The binder covers a mostly helical face of a bacterial GIY-YIG domain-containing protein, where a hydrophobic patch lies among charged side chains beside a stretch of strand. The binder is an antibody Fv, numbered sequentially along each chain.

Target: MLMAFYVYIMANRRNGTLYIGSTDDLARRVFEHQSQVRGFTAKYGCTMLVWFERHETRESALIRERRLKEWLRSWKLMLIEESNPDWRDLGSDFLG

Starting design: VH: EVQLVESGPGLVKPSETLSLTCTVSRFSVSKYRWTWIRQPPGKGLEWIGGINHKRKTSYSSWAKSRVTISVDTSKNQFSLKLSSVTAADTAVYYCARMPLFITALLEYNNLWGQGTLVTVSS VL: DIQMTQSPSSLSASVGDRVTITCQSIKSLRFNGLGWYQQKPGKAPKLLIYEGDILQSGVPSRFSGSGSGTDFTLTISSLQPEDFATYYCAGIDPDRGLWTFGQGTKVEIK

Predicted complex (target, then binder):
């Protein structure tokens, strides 16, 4: 058993509001975003998992998260669209 | 298997148009970023250009006036046309899927065809 | 287009040596938009490192990338016989969707 860490992006719609986070339990964290009544993702409806990336260490995930938060919005959109051009909710593949 | 396969004539006469097709398996050619790269014998890699999911093309400055990259969704292919060829255009031509940014699906970021040699000669 | 200068053009080294290859762009590469590729004879290139310093999955940990802006380095900490190859950097202009490869560095094992 090896721990995995994830950096991920939630969105409310195609070309919408984005939330970037990191976690050691992606399924649980996505569920929390979808069911919470407080916080950024609840306020803006960011319930779709549109991108994620697995990391072997917490440090690597934290560095990646910080870099992504500093990216231009246009680059974040391109990152999403190059792997997920249809803006599918990847959480449904995962949770379903 | 996921594969990119280059096809087209191996010999092209000077001043004519080099025309290559890349057949994509398992992924829709209408999605992602598709790229052509070439390598003259014994020389380095040269990026030619690419086409994204919105059908926007990008070309290197040397290729801009002579190259057209296009997509055929009915055959799940993308193509390269390089006009007015000379001996300097002799190279191995690769097609590839090269995302502008690396994604969570890292195994798919290393998708290159095997390459096809095109010789420009009378 | 991005202009990339890669050095050296070739080198010879022994197994176990530390090998350093550099890549320099005339313009600062935003978001550390530089990759390193390995190409063995008769094969398509393989991605080793992206965004300057992030190791591609499945690549041995003896490979590392460093640098930012205009100056980037690929390091092989302990050269192995299977590392005989030509290495290319590739700079990315994300706003124009352009790549430019460096001219390559051929690594020969003594």
């Amino acid at each position: 058993m090896l721990m995995a860490f994830y950096v991920y992006i939630m969105a409310n719609r195609r070309n919408g509001t984005l939330y970037i986070g990191s976690t050691d339990d992606l399924a649980r964290r996505v569920f929390e975003h979808q069911s919470q009544v407080r916080g950024f993702t609840a306020k803006y409806g960011c319930t779709m998992l549109v991108w994620f990336e697995r990391h072997e260490t917490r440090e690597s995930a934290l560095i990646r998260e910080r870099r992504l938060k500093e990216w231009l919005r246009s680059w974040k959109l391109m990152l999403i669209e190059e792997s997920n051009p249809d803006w599918r909710d990847l959480g449904s593949d995962f949770l379903g | 298997e996921v594969q990119l396969v280059e096809s087209g004539p191996g010999l092209v006469k000077p001043s004519e148009t080099l025309s290559l097709t890349c057949t994509v398996s398992r992924f829709s050619v209408s999605k992602y970023r598709w790229t052509w790269i070439r390598q003259p014998p014994g020389k380095g890699l040269e990026w030619i250009g690419g086409i994204n999911h919105k059908r926007k093309t990008s070309y290197s400055s040397w290729a801009k006036s002579r190259v057209t990259i296009s997509v055929d969704t009915s055959k799940n292919q993308f193509s390269l046309k390089l006009s007015s060829v000379t001996a300097a255009d002799t190279a191995v031509y690769y097609c590839a899927r090269m995302p502008l940014f690396i994604t969570a699906l890292l195994e798919y970021n290393n998708l290159w065809g095997q390459g096809t040699l095109v010789t420009v000669s009378s | 287009d991005i202009q990339m200068t890669q050095s050296p053009s070739s080198l010879s080294a022994s197994v176990g040596d530390r090998v350093t290859i550099t890549c320099q762009s005339i313009k600062s590469l935003r978001f550390n938009g530089l990759g390193w590729y390995q190409q063995k004879p008769g094969k398509a290139p393989k991605l080793l490192i992206y965004e300057g310093d992030i190791l591609q999955s499945g690549v041995p940990s003896r490979f590392s990338g460093s640098g930012s802006g205009t100056d980037f380095t690929l390091t092989i900490s302990s050269l192995q016989p299977e590392d005989f190859a030509t290495y290319y950097c590739a700079g990315i202009d994300p706003d124009r969707g352009l790549w430019t490869f460096g001219q390559g560095t051929k690594v020969e094992i003594k």

At the start, heavy-chain CDR-H3 rests on the target's Trp71, Trp75, Met78 and Leu79. Heavy-chain basic residues pair with target Glu81, Glu82 and Asp86, and light-chain acids with target Arg64 and Arg67. All structures and binding effects here are model predictions, and experiments might disagree. Each variant is built on, and compared with, the baseline: the best design so far.

Q: Is heavy-chain R33T+F101W an upgrade?

A: No, a large predicted downgrade, with no reliable pose. Arg33 forms a salt bridge with target Glu82 that threonine cannot replace. Phe101 lies in the hydrophobic patch, where tryptophan may be too bulky. Either substitution could be responsible.

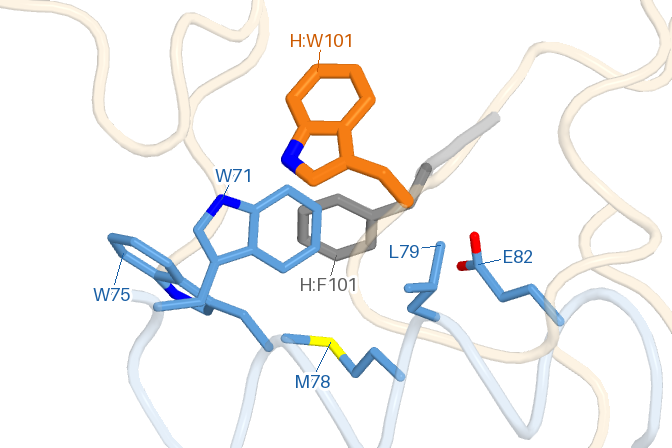
Heavy-chain F101W, overlaid on the earlier pose near target Trp71, Trp75, Met78 and Leu79, with the old side chain gray, the new orange and the target blue. Dashes in these pictures mark polar contacts in a single prediction; the text goes by what most predictions agree on, which may be fewer bonds.

Q: Does heavy-chain Y32R+F101W with light-chain D53S+P94I improve binding?

A: No, a severe predicted regression, and the pose is uncertain. In the baseline, Tyr32 meets target Glu82 and Ser83, Asp53 pairs with Arg67, and Pro94 touches Trp75. Serine forfeits the charge pair, and position 101 may again be crowded.

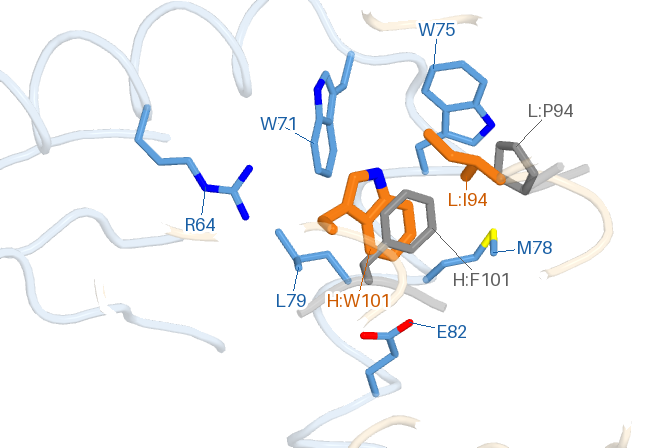
Heavy-chain F101W and light-chain P94I near target Trp71, Trp75 and Met78.

Q: How does heavy-chain F101W+A104K with light-chain R30V+D53Y change binding?

A: It sharply erodes predicted binding, leaving no dependable pose. The substitutions disturb Ala104 against target Glu53, Arg30 against Trp75 and Asp53's salt bridge. F101W is common to all the variants so far, making it suspect, though it never appears alone.

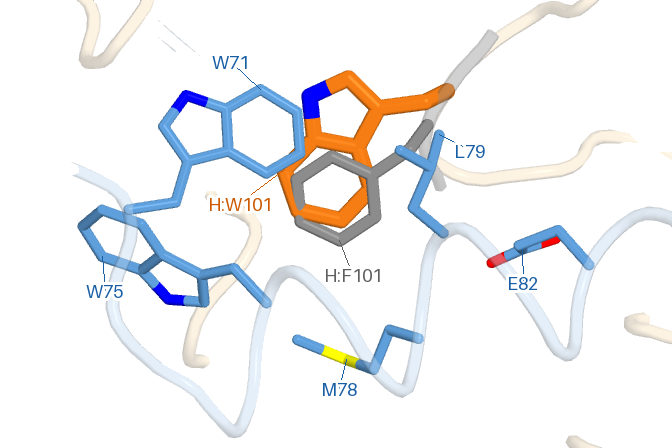
Heavy-chain F101W beside target Trp71, Trp75, Met78 and Leu79.

Q: Would swapping the baseline for heavy-chain L105N with light-chain W99R improve our hit?

A: Yes, a predicted improvement, and it becomes the baseline. Leu105 has no stable target contact, whereas asparagine hydrogen-bonds to the backbone of target Phe52 and lies against Glu53, which heavy-chain Ala104 leaves. An amide plausibly suits this exposed strand backbone. Light-chain position 99 makes no lasting contact either way, but could contribute indirectly.

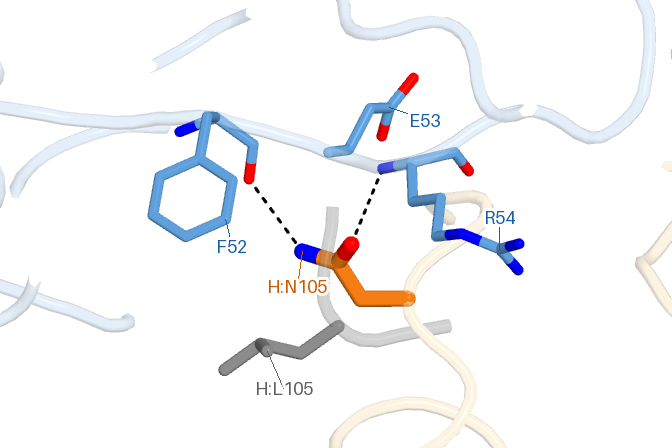
Heavy-chain L105N by target Phe52, Glu53 and Arg54, with the old binder overlaid on the new pose.

Q: Is heavy-chain F101L+Y108F with light-chain N32V an upgrade?

A: Yes, a predicted upgrade, and all three carry forward. Leu101 keeps phenylalanine's hydrophobic partners and restores a backbone hydrogen bond to target Glu82 that the preceding baseline lacks. Light-chain Asn32 only grazes target Arg67, while valine nestles against Trp71 and Trp75. Position 108 loses its contact with Ser83. Aliphatic side chains may fit the tryptophans better, though the credit cannot be divided.

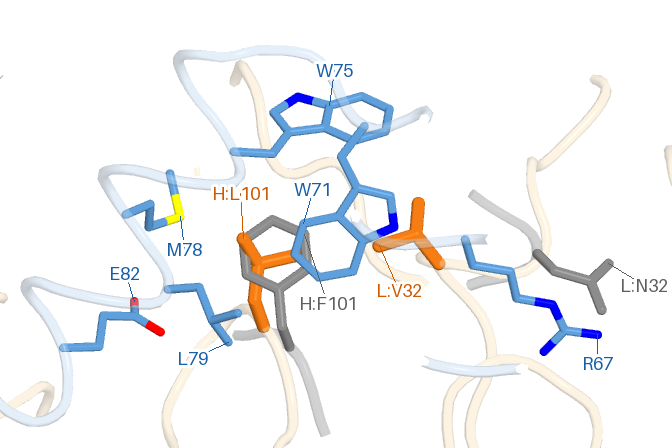
Heavy-chain F101L and light-chain N32V near target Trp71, Trp75, Leu79 and Glu82.

Q: Does heavy-chain Y32N+N109R with light-chain F31L+I54T improve binding?

A: Yes, a predicted improvement, giving a new baseline. Heavy-chain Tyr32 by now only brushes the target, while asparagine hydrogen-bonds to the backbone of Glu82. Position 109 stays out of steady contact. Light-chain positions 31 and 54 give up packing on Arg67 and Arg64, respectively, and several polar contacts disappear elsewhere. The new bond may help, but the contacts explain the gain poorly.

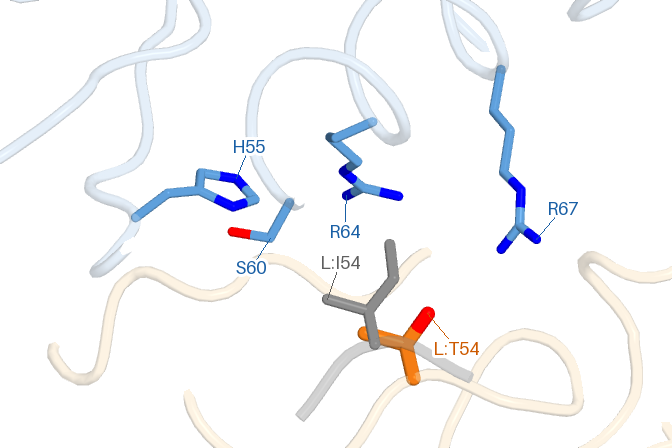
Light-chain I54T near target Arg64 and Arg67.

Q: How does heavy-chain L100V+I102Y+T103H change binding?

A: It erodes predicted binding. Val100 and Tyr102 preserve their predecessors' contacts. Thr103 hydrogen-bonds to target Glu53, whereas histidine bonds to Trp51 and the Phe52 backbone. Meanwhile, heavy-chain Asn32 loses its bond to Glu82. The new contacts apparently do not repay those surrendered.

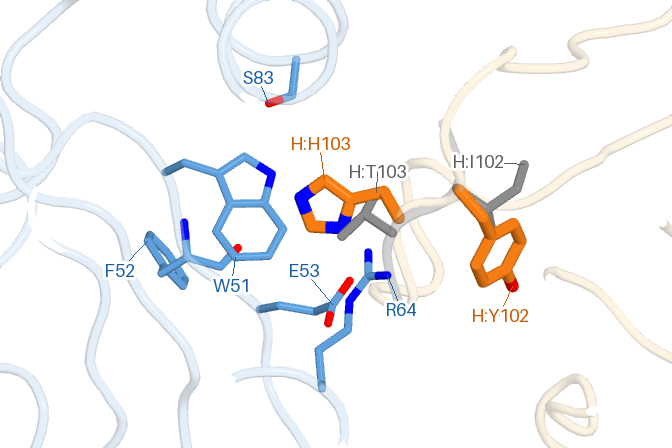
Heavy-chain T103H+I102Y near target Trp51, Phe52, Glu53 and Arg64.

Q: Would heavy-chain I102V with light-chain G52A improve our hit?

A: No, a lateral change in the predictions, so the baseline stays. Position 102 hydrogen-bonds to target Arg64 through its own backbone, which valine does too. Light-chain position 52 has no persistent contact as glycine or alanine.

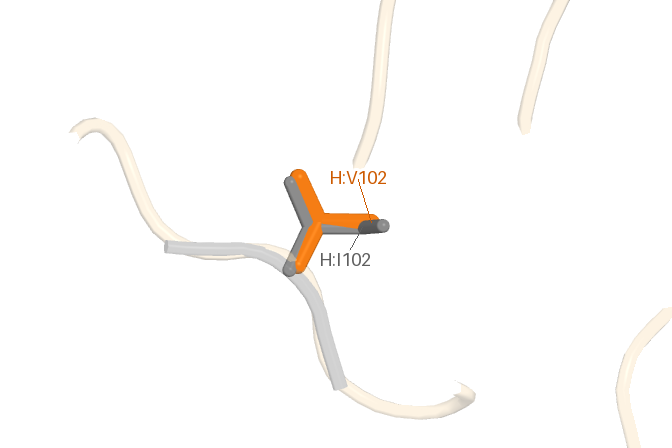
Heavy-chain I102V, with no target residue close enough to draw.

Q: Is heavy-chain K31N+F108L an upgrade?

A: No, a predicted downgrade. Asn31 still touches target Pro85, and Leu108 touches Ser83, as Phe108 does in the current baseline. The contacts offer no clear explanation, though losing a positive charge near target Asp86 could matter.

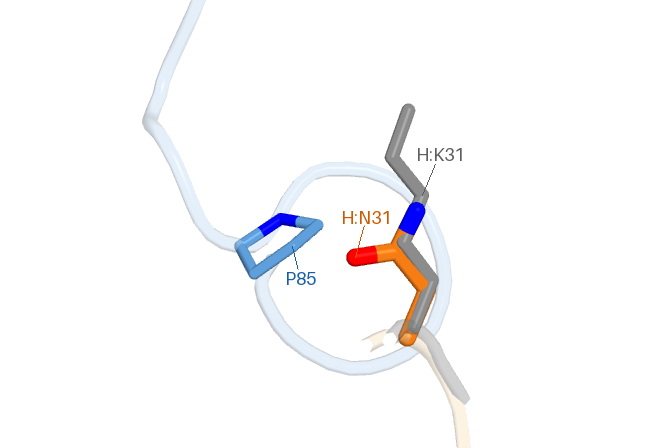
Heavy-chain K31N beside target Pro85.

Q: Does heavy-chain P99Q+L100F with light-chain D53N+P94M improve binding?

A: No, a major predicted regression, without a trustworthy pose. Pro99 rests on target Glu82, Leu100 on Met78 and Pro94 on Trp75. Replacing both prolines may loosen their loops, while neutralizing Asp53 removes the salt bridge to Arg67.

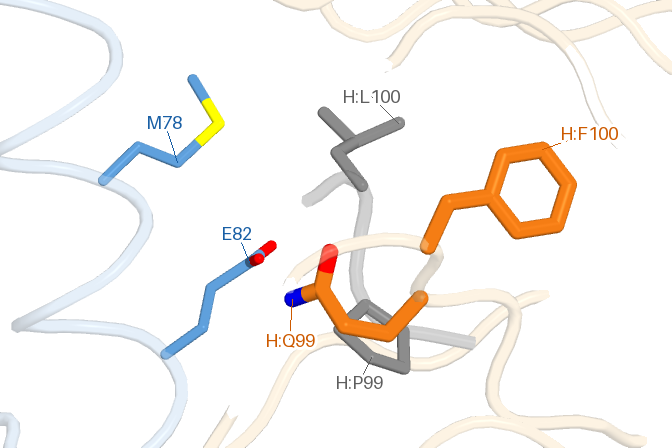
Heavy-chain L100F+P99Q overlaid on the earlier pose, by target Met78 and Glu82.

Q: How does heavy-chain L100N with light-chain R30I change binding?

A: It greatly erodes predicted binding, and no convincing pose emerges. Asparagine is probably a poor substitute for leucine against hydrophobic target Met78. Isoleucine also lacks the long, charged side chain that Arg30 lays against Trp75.

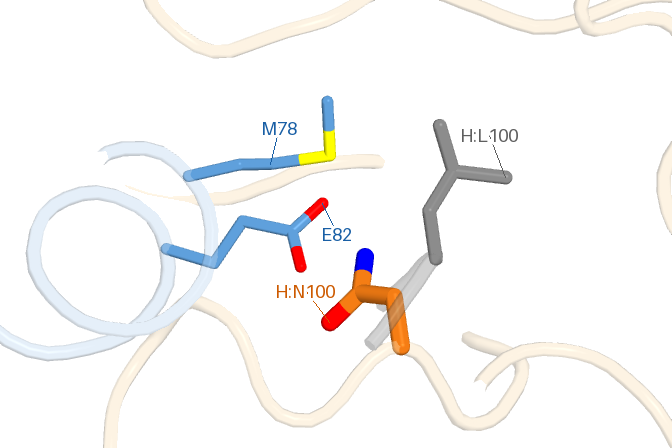
Heavy-chain L100N overlaid on the earlier pose, by target Met78 and Glu82.

Q: Would heavy-chain N32H+L101F+N105L with light-chain L31F improve our hit?

A: No, a large predicted setback. The last three substitutions restore starting residues. Phe101 fills the hydrophobic patch but lacks leucine's backbone bond to target Glu82, and His32 also loses its bond there. Leu105, like Asn105 in this baseline, only skims the strand, and Phe31 regains Arg67. A looser hold on Glu82 is a plausible cause.

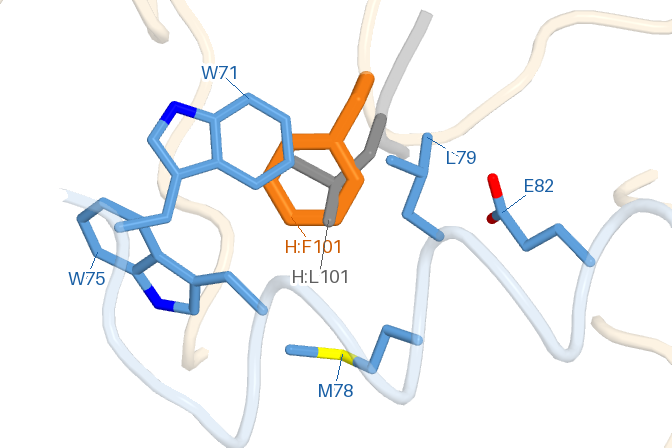
Heavy-chain L101F among target Trp71, Trp75, Met78, Leu79 and Glu82.

Q: Is heavy-chain F108S with light-chain D95V an upgrade?

A: No, a steep predicted downgrade. Small Ser108 scarcely reaches target Ser83, and valine cannot reproduce Asp95's hydrogen bond to Trp75. Heavy-chain Asn32 and Thr103 also lose their bonds, suggesting a wider shift that a new salt bridge to Arg67 does not offset.

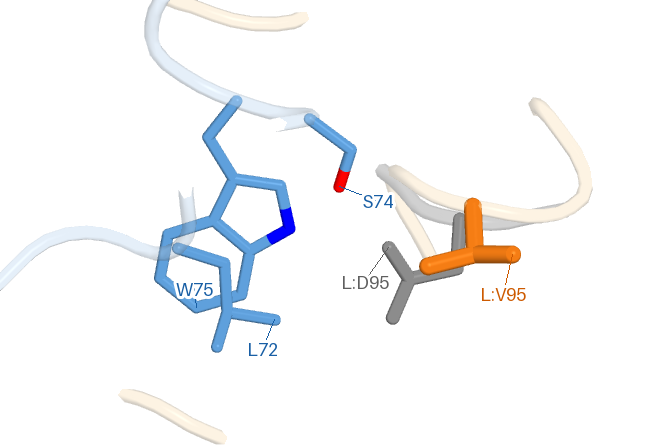
Light-chain D95V near target Leu72, Ser74 and Trp75.

Q: Does heavy-chain I102V with light-chain G33A+G97Q improve binding?

A: No, a large predicted regression. Val102 loses the backbone bond to target Arg64, and light-chain Asp95 its bond to Trp75. Ala33 just brushes Trp75, and Gln97 makes no stable contact. Since I102V is tolerated alongside light-chain G52A, the likelier cause is replacing glycines that may let these loops bend.

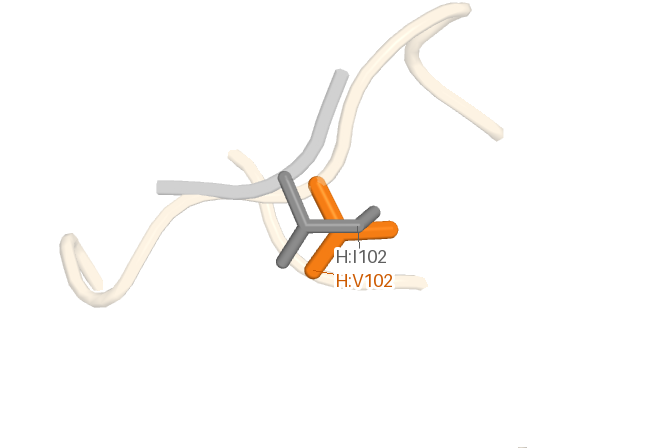
Heavy-chain I102V, with no target residue within drawing range.

Q: How does heavy-chain N32H+I102V+N105S change binding?

A: It erodes predicted binding. Here His32 does bond to the backbone of target Glu82, Val102 keeps its bond to Arg64, and Ser105 meets Glu53. However, heavy-chain Leu101 loses both Leu79 and its bond to Glu82, so CDR-H3 may sit less snugly.

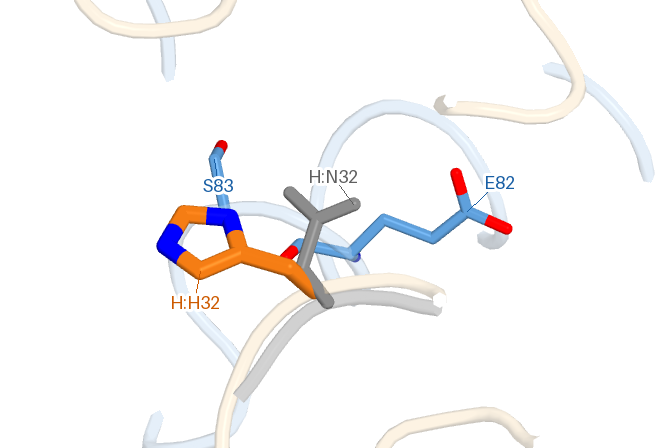
Heavy-chain N32H beside target Glu82 and Ser83.

Q: Would heavy-chain L100R+A104K with light-chain L31N+P94V improve our hit?

A: No, a major predicted setback. Arg100 and Lys104 keep the old contacts without forming salt bridges to the neighboring target glutamates. Asn31 drifts from Arg67, while Val94 adds Met78. Heavy-chain Asn32 and Leu101 both lose their bonds to Glu82, perhaps because the longer side chains displace the loops.

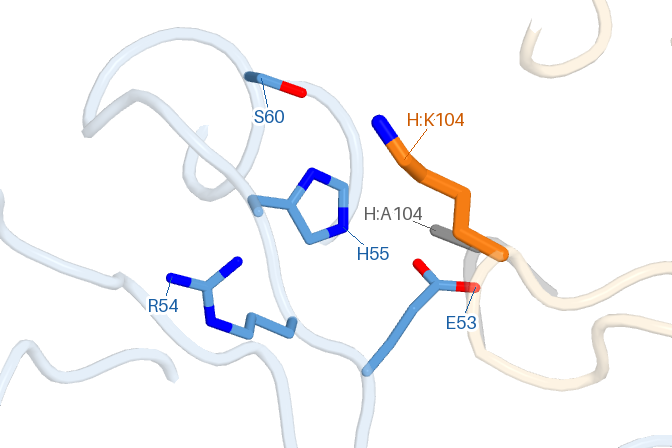
Heavy-chain A104K near target Glu53, Arg54 and His55.

The best design overall carries heavy-chain Y32N+F101L+L105N+Y108F+N109R and light-chain F31L+N32V+I54T+W99R. Its predicted binding is far better than the starting design's, with a confidently modelled interface.

Final design: VH: EVQLVESGPGLVKPSETLSLTCTVSRFSVSKNRWTWIRQPPGKGLEWIGGINHKRKTSYSSWAKSRVTISVDTSKNQFSLKLSSVTAADTAVYYCARMPLLITANLEFRNLWGQGTLVTVSS VL: DIQMTQSPSSLSASVGDRVTITCQSIKSLRLVGLGWYQQKPGKAPKLLIYEGDTLQSGVPSRFSGSGSGTDFTLTISSLQPEDFATYYCAGIDPDRGLRTFGQGTKVEIK

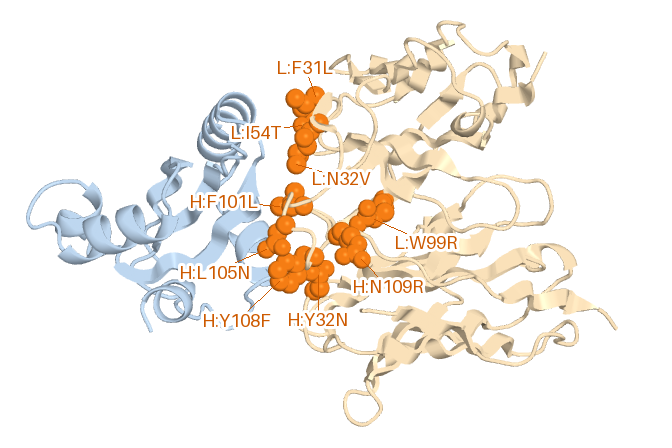
The final complex, with the target pale blue, the binder pale orange and side chains that differ from the start as orange spheres.

The predictions favor moderately sized aliphatic side chains on the target's hydrophobic patch: heavy-chain Leu100 on Met78, heavy-chain Leu101 across Trp71, Trp75, Met78 and Leu79, and light-chain Val32 on the tryptophans. Target Glu82 appears to be the polar anchor, held by heavy-chain Arg33, Asn32 and the backbone of positions 100 and 101.

Around this core, they favor complementary charges: heavy-chain Lys54 for target Glu81, and light-chain Glu51 and Asp53 for Arg64 and Arg67. They also favor small or polar residues at heavy-chain positions 103 to 105 along the strand, and a hydrogen-bond acceptor at light-chain position 95 for Trp75.

They disfavor tryptophan at heavy-chain position 101, polar or bulky replacements at 100, lysine at 104, loss of the light-chain Asp53 charge, and replacement of the loop prolines or light-chain Gly33 and Gly97. Because every variant combines substitutions, each of these preferences is an inference.